The target was a VOC family protein from Alphaproteobacteria.

Target sequence: MLGVALLKVPVTDIDHAVAFYEEALGLAARFVAAEYGWAQLDGASVAIALYVPGRGGGDRSPGGSVDFHLSHDRLDELLSTVRRAAPDAAIHDNDDGSRSLEFTDPDGNSIKVMQRG

Starting antibody Fv, each chain numbered sequentially: VH: EVQLVESGGGLVKPGGSLRLSCAASGYPIDEGFTHWVRQAPGKGLEWIGYILLVIDQTHYNEKFKTRFTISVDKAKNSAYLQMNSLRAEDTAVYYCTRSTGRYRELDYWGQGTLVTVSS VL: DIQMTQSPSSLSASVGDRVTITCRASEDISKWLAWYQQKPGKVPKLLIYDASSLHTGVPSRFSGTGSGTDYTLTISSLQPEDVATYFCQQSLSYTRTFGQGTKLEIK

Predicted starting complex, target first:
């Protein structure tokens, strides 16, 4: 059975990004290899990696929408945590009845967290 | 719980070869650095090298670069140290250890395996 | 390679004494420095990382300080179980290096 092993986010500085995702989303580092422009985060259902482009982990430039969405049971609870690191974070009530929490990381990557259920 | 267990040490004649194993448990071995460090009897610690498998990076102390090779087998969750052209001065306890943290600290160590190079 | 020089090579002290061990790097290592303890017959154990941060479970009598090229490990009140050899280790460079070790004994 196929599964998703790893999702990757391009960043400019590993240590800065690790700190951001821990503060915003509670995703603590599983391991960090900043000297190689790489880190992996724990706390989501699939491993999320941070990489500096062109250093062995991938080649996408930071910025814009990432190619995946996250999900969470309680966006209202998550919003206050996210806002500590991303004050402009907001919950959107979408026209199809879905809800999403949206914010931007320090490199301009747009992160979306969908309400489960 | 994280554990590292070395094996494969023993007596070998000068010029011989030996492969040491480091079996990791409690974490996937490709998630972090695996290092080899040795300690000759009554002496200090000597860093040999590391491997970071996820992005296929190795680095060696220049002293060992031509004779020693570090590798990982993800399916067995194990690292290896291949030692060739062994000399009497390679007699030591060999440890594997890991680093995963942002400060590069070696937080878990195996119990070591003794290699004796003697004619 | 970055050379790490520890001093003293050995020392004896009494229970309760304040003990300091120094580690000098051949170039600025920007606090990329860890301390390890190896008790007789045992494997090395991490004490301090990032020059001054205590590893989990390490007694608070141990502390680390320093910056640049000069680093110090301090035991504020020596205990009998602190008999060990202590190693500093730099990790600024890809090639990690250890100091030669400082053997600590009780008088």
């Amino acid at each position: 059975m196929l599964g998703v092993a790893l999702l990757k986010v391009p960043v400019t500085d590993i240590d800065h990004a690790v700190a951001f995702y821990e503060e915003a989303l509670g995703l603590a580092a599983r391991f960090v290899a900043a000297e190689y422009g790489w880190a992996q985060l724990d706390g989501a259902s699939v491993a999320i990696a941070l990489y500096v482009p062109g250093r062995g982990g991938g080649d996408r430039s930071p910025g814009g929408s990432v190619d995946f969405h996250l999900s969470h049971d309680r966006l209202d609870e998550l919003l206050s945590t996210v806002r500590r690191a991303a004050p402009d974070a907001a919950i959107h009530d979408n026209d199809d009845g879905s809800r999403s929490l949206e914010f931007t990381d320090p490199d301009g990557n747009s992160i979306k967290v969908m309400q489960r259920g | 719980e994280v554990q590292l267990v070395e094996s494969g040490g023993g007596l070998v004649k000068p010029g011989g070869s030996l492969r040491l194993s480091c079996a990791a448990s409690g974490y996937p071995i490709d998630e972090g650095f695996t290092h080899w460090v040795r300690q000759a009897p009554g002496k200090g610690l000597e860093w040999i090298g590391y491997i970071l498998l996820v992005i296929d990076q190795t680095h060696y102390n220049e002293k060992f670069k031509t004779r020693f090779t570090i590798s990982v087998d993800k399916a067995k969750n194990s690292a290896y140290l291949q030692m060739n052209s062994l000399r009497a001065e390679d007699t030591a306890v060999y440890y594997c250890t890991r680093s995963t943290g942002r400060y590069r600290e070696l937080d878990y160590w195996g119990q070591g395996t003794l290699v004796t190079v003697s004619s | 390679d970055i050379q790490m020089t520890q001093s003293p090579s050995s020392l004896s002290a009494s229970v309760g004494d304040r003990v300091t061990i120094t580690c000098r790097a051949s170039e600025d290592i920007s606090k990329w420095l860890a301390w390890y303890q190896q008790k007789p017959g045992k494997v090395p154990k991490l004490l301090i990382y990032d020059a001054s941060s205590l590893h989990t479970g390490v007694p608070s009598r141990f502390s680390g300080t320093g910056s640049g090229t000069d680093y110090t490990l301090t035991i504020s009140s020596l205990q009998p179980e602190d008999v060990a050899t202590y190693f500093c280790q730099q990790s600024l460079s890809y090639t990690r290096t250890f100091g030669q070790g400082t053997k600590l004994e009780i008088k």

All structures and outcomes here were computed, not measured in an assay.

The first mutant changed heavy Gly101 to Ala in CDR-H3, where the glycine grazed target Val32. It was predicted to bind far worse than the starting design, which remained the template. No reliable pose emerged, suggesting that even a methyl group crowded this spot or disfavored a backbone shape open to glycine.

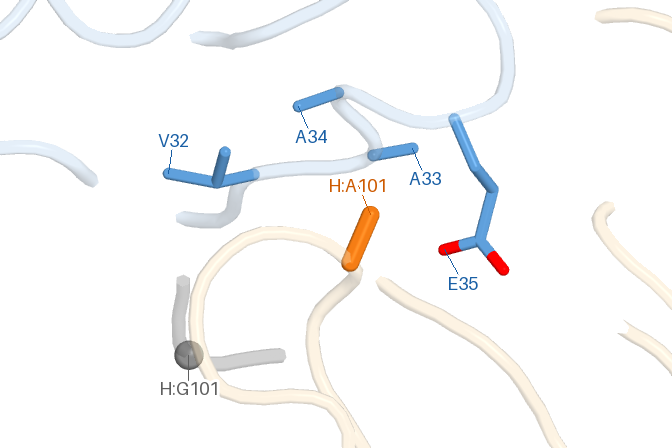
Heavy Gly101 to Ala near target Val32, Ala33, Ala34 and Glu35, with the old side chain gray, the new orange and the target blue. Each close-up shows one of several predicted models, with close polar atoms joined by dashes; only those that persist from model to model count as bonds in the text.

The second combined heavy Phe33 to Trp, Tyr50 to Trp and Arg102 to Met. Phe33 had packed against target Ala33 and Tyr36, Tyr50 had hydrogen-bonded to target Tyr36, and Arg102 had formed a salt bridge with target Asp15. This mutant came out far behind in the prediction, with no dependable pose. Bulkier rings or lost polar contacts could have been responsible.

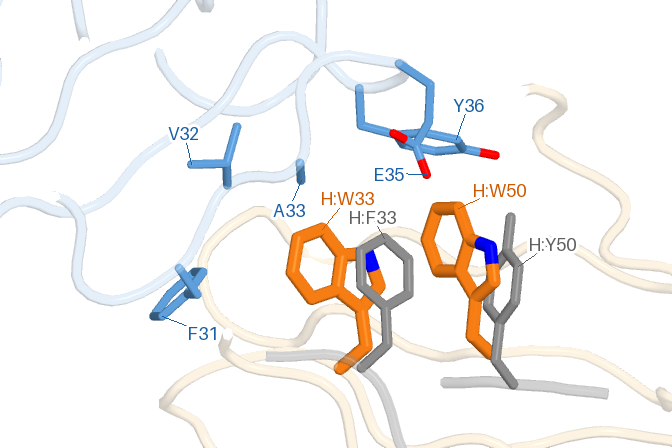
Heavy Phe33 to Trp and Tyr50 to Trp beside target Ala33, Glu35 and Tyr36.

Next came heavy Tyr50 to Thr, Leu52 to Phe and Gln57 to Met in CDR-H2. All three original residues touched target Tyr36, Leu52 only faintly. Predicted binding was far worse, and the complex was uncertain. Threonine was probably too short to replace the tyrosine, though its effect was not isolated.

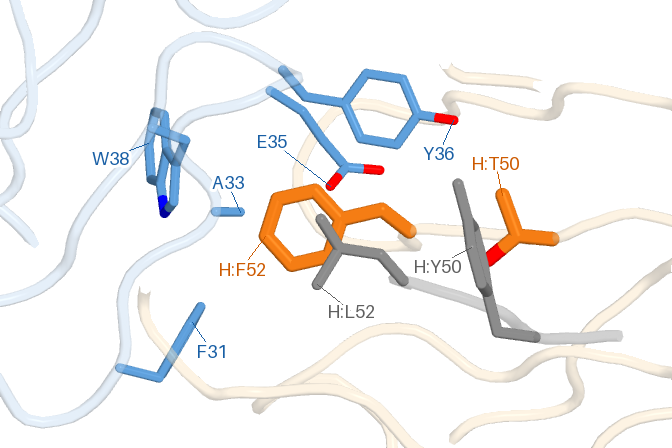
Heavy Leu52 to Phe and Tyr50 to Thr near target Phe31, Tyr36 and Trp38.

The fourth mutant carried heavy Glu31 to Leu, heavy Gln57 to Lys and light Tyr94 to Lys. Glu31 had made a salt bridge with target Arg30, while Gln57 lay against target Tyr36 and Tyr94 against target Glu35. It was predicted to bind better and became the template. Leu31 packed on target Arg30 and Phe31, both lysines touched target Tyr36, and heavy Val54 lost contact with target Trp38. The salt bridge was apparently dispensable. Added positive charge near target Glu35 may have helped, but no single change could be credited.

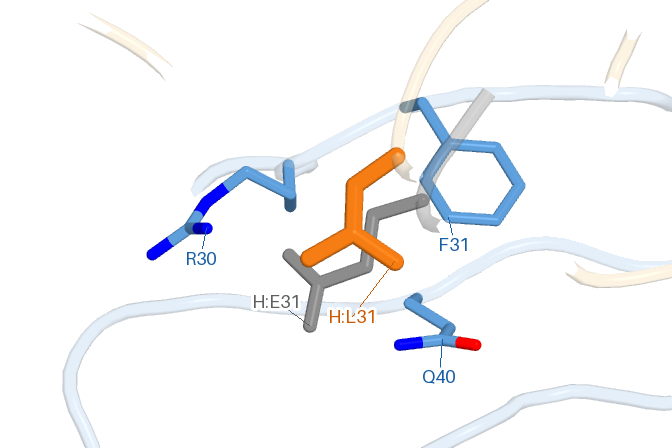
Heavy Glu31 to Leu beside target Arg30, Phe31 and Gln40.

Heavy Leu31 to Ile, Phe33 to Trp and Leu52 to Arg followed. Both leucines had rested on target Phe31, and Phe33 on target Ala33 and Tyr36. The mutant fell far behind the template in the prediction and gave no trustworthy pose. Tryptophan may have been too large, or arginine unwelcome in a hydrophobic patch.

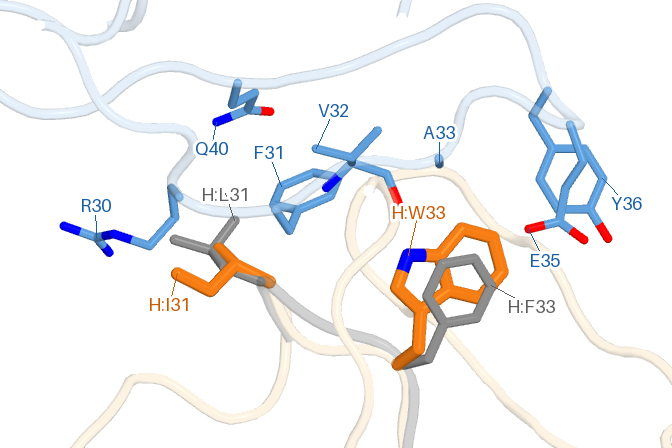
Heavy Leu31 to Ile and Phe33 to Trp near target Arg30, Phe31, Ala33 and Tyr36.

The sixth mutant joined heavy Leu52 to Ile, heavy Gly101 to Arg and light Lys94 to Tyr, at positions touching target Phe31, Val32 and Tyr36, respectively. It was predicted to bind far worse, without a settled pose. Given the earlier alanine result, losing the glycine was the likeliest cause.

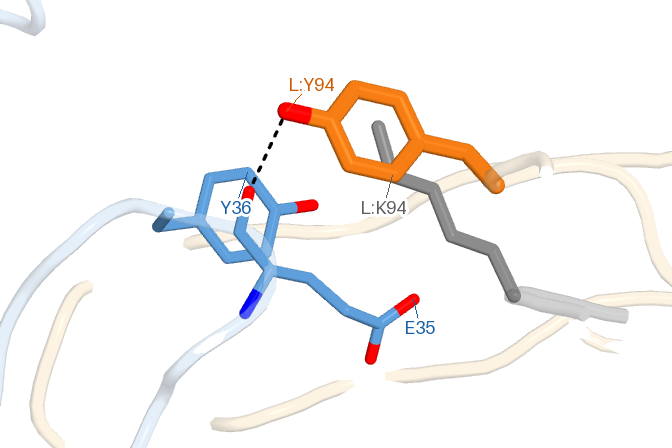
Light Lys94 to Tyr beside target Glu35 and Tyr36.

Heavy Phe33 to Tyr was then tried alone, altering the CDR-H1 ring that packed on target Ala33 and Tyr36. The mutant came out ahead in the prediction and became the template. Tyrosine kept both contacts and added packing and a hydrogen bond with target Glu35. Its hydroxyl probably supplied a partner for that acidic residue while the ring's fit was preserved.

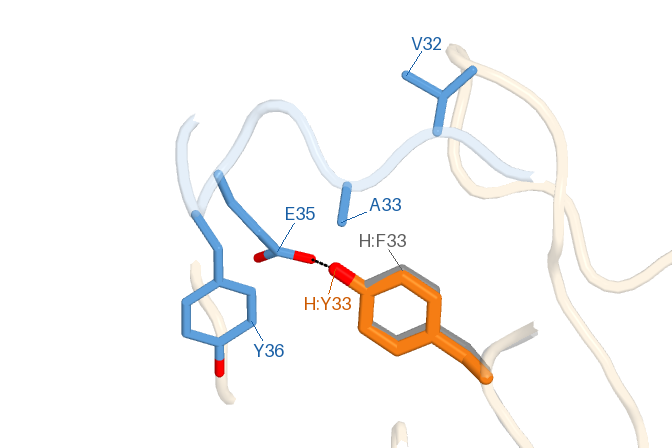
Heavy Phe33 to Tyr among target Val32, Ala33, Glu35 and Tyr36.

The eighth mutant combined heavy Tyr33 to Ile, Thr100 to His and Gly101 to Asp. Tyr33 had bonded to target Glu35, Thr100 had shared a backbone hydrogen bond with target Val32, and Gly101 had brushed that valine. Modelled binding was far worse, and no convincing pose remained. Losing the glycine might have sufficed, although isoleucine also removed the ring and its hydroxyl.

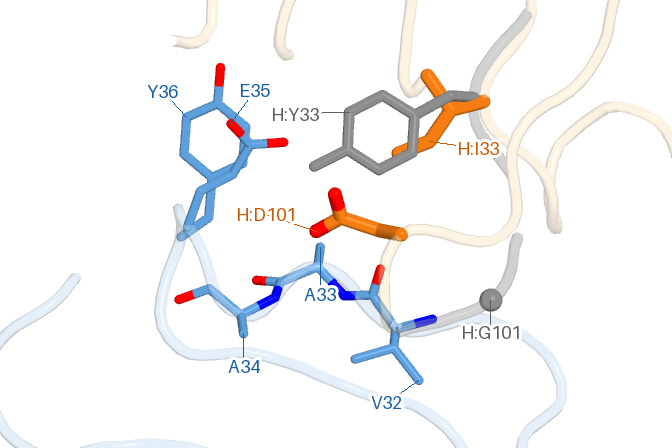
Heavy Tyr33 to Ile and Gly101 to Asp along target Val32 to Tyr36.

The ninth brought heavy Lys57 to Gln, heavy Thr100 to Ser and light Lys94 to Tyr. Both lysines had lain against target Tyr36, and the threonine against target Phe31. It was predicted to bind worse, so the template stood. Gln57 and Ser100 kept their predecessors' contacts, Tyr94 added a hydrogen bond to the backbone of target Glu35, and heavy Leu52 gained contact with target Tyr36. These contacts did not explain the decline.

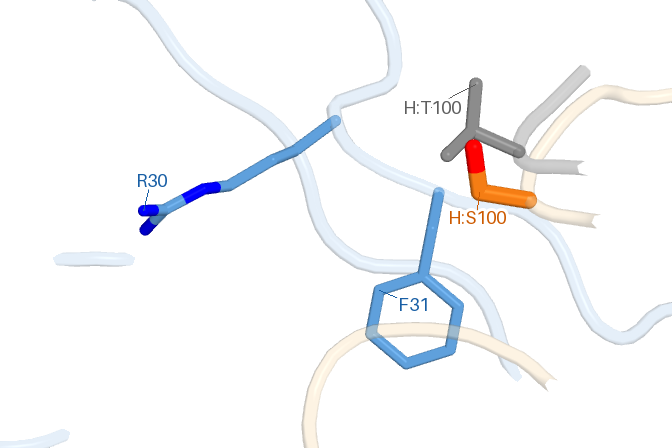
Heavy Thr100 to Ser near target Arg30 and Phe31.

Heavy Thr100 to Val, Gly101 to Met and Arg102 to Asn came next. All three old residues met target Val32, and Arg102 in this template hydrogen-bonded to the backbone of target Asp15. The prediction put the mutant far behind, with its placement unresolved. A side chain at heavy 101 was again suspect, and asparagine lacked arginine's reach.

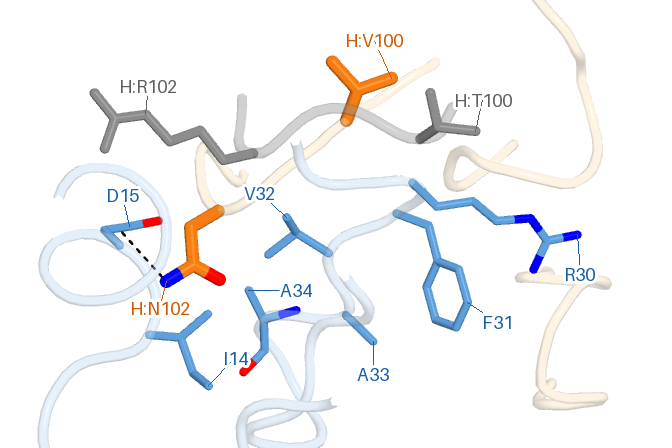
Heavy Arg102 to Asn and Thr100 to Val near target Asp15, Phe31 and Val32.

The eleventh mutant carried heavy Gly101 to Leu, heavy Arg102 to Thr and light Lys94 to Thr. The heavy pair had adjoined target Val32, with Arg102 also reaching target Asp15, and the lysine had touched target Tyr36. It was predicted to bind far worse and lacked a credible pose. Replacing the glycine could have accounted for this, leaving the threonines' effects unknown.

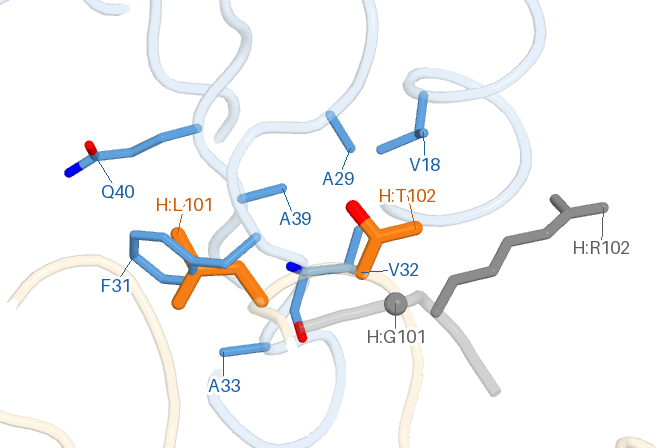
Heavy Arg102 to Thr and Gly101 to Leu near target Phe31, Val32 and Ala33.

Heavy Gly32 to Trp, Tyr50 to Ser and Ile55 to Leu were tried together. Gly32 had skimmed target Phe31, Tyr50 had bonded to target Tyr36, and Ile55 had packed on target Tyr36 and Trp38. The mutant came out far behind in the prediction, with no reliable pose. Crowding by tryptophan or the gap left by serine seemed likelier causes than the conservative leucine.

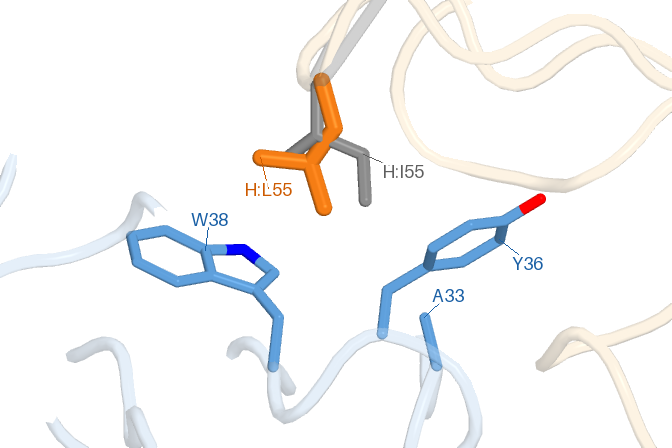
Heavy Ile55 to Leu beside target Ala33, Tyr36 and Trp38.

The thirteenth mutant combined heavy Leu31 to Phe, heavy Ile55 to Met and light Lys94 to Tyr. Leu31 had touched target Arg30 and Phe31, Ile55 target Tyr36 and Trp38, and Lys94 target Tyr36. It was predicted to bind better and became the template. Heavy Phe31 packed only on target Arg30, Met55 kept both aromatic contacts, and Tyr94 packed on target Glu35 and Tyr36 while bonding to the Glu35 backbone. Heavy Leu52 traded target Phe31 for Ala33 and Tyr36, and heavy Val54 regained target Trp38. Flexible methionine may have eased this repacking, but the gain belonged to the combination.

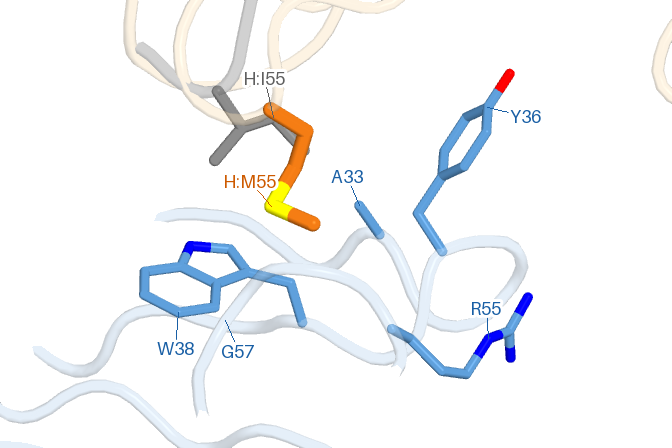
Heavy Ile55 to Met near target Tyr36, Trp38 and Arg55.

Another mutant carried heavy Met55 to Arg, light Tyr94 to Lys and light Arg96 to Tyr. Met55 had packed on target Tyr36 and Trp38, while Tyr94 and Arg96 had held target Glu35 by a hydrogen bond and a salt bridge. Predicted binding was far worse, with no secure pose. Lysine had been tolerated at light 94, so the lost salt bridge or the new charge at heavy 55 was the likelier cause.

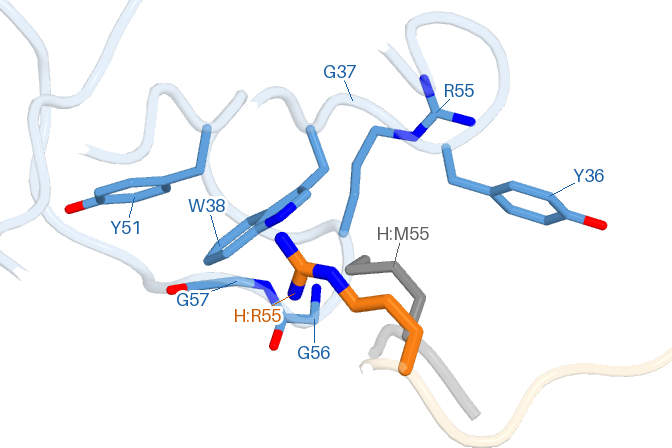
Heavy Met55 to Arg near target Tyr36, Trp38 and Arg55.

The thirteenth mutant was the best overall, with a confidently modelled interface and far better predicted binding than the start. It retained heavy Glu31 to Phe, Phe33 to Tyr, Ile55 to Met and Gln57 to Lys, while light 94 had returned to tyrosine.

Final sequence: VH: EVQLVESGGGLVKPGGSLRLSCAASGYPIDFGYTHWVRQAPGKGLEWIGYILLVMDKTHYNEKFKTRFTISVDKAKNSAYLQMNSLRAEDTAVYYCTRSTGRYRELDYWGQGTLVTVSS VL: DIQMTQSPSSLSASVGDRVTITCRASEDISKWLAWYQQKPGKVPKLLIYDASSLHTGVPSRFSGTGSGTDYTLTISSLQPEDVATYFCQQSLSYTRTFGQGTKLEIK

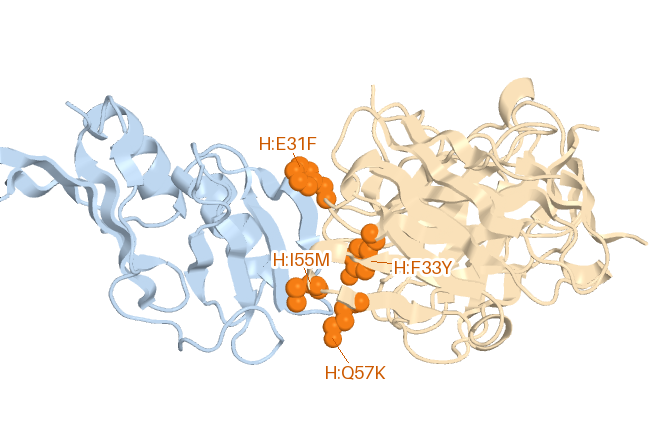
The final complex, with the target pale blue, the binder pale orange and side chains differing from the start as orange spheres.

The predictions favored a binder that gripped the target from Arg30 to Trp38. Target Glu35 was best served by salt bridges from heavy Arg104 and light Arg96, with hydrogen bonds from tyrosines at heavy 33 and light 94. Target Phe31, Tyr36 and Trp38 suited hydrophobic packing from heavy Leu52, Val54 and Met55, with heavy Tyr50 and Lys57 also against Tyr36. Target Arg30 accepted a nonpolar neighbor at heavy 31. Along target Val32, the favored arrangement was a backbone bond from heavy Thr100, glycine at heavy 101, and heavy Arg102 reaching toward target Asp15.

The clearest thing to avoid was a side chain at heavy 101. The predictions also disfavored tryptophan at heavy 32 or 33, arginine at heavy 52 or 55, and replacing heavy Tyr50, heavy Arg102 or light Arg96, although those changes were only tried in combinations.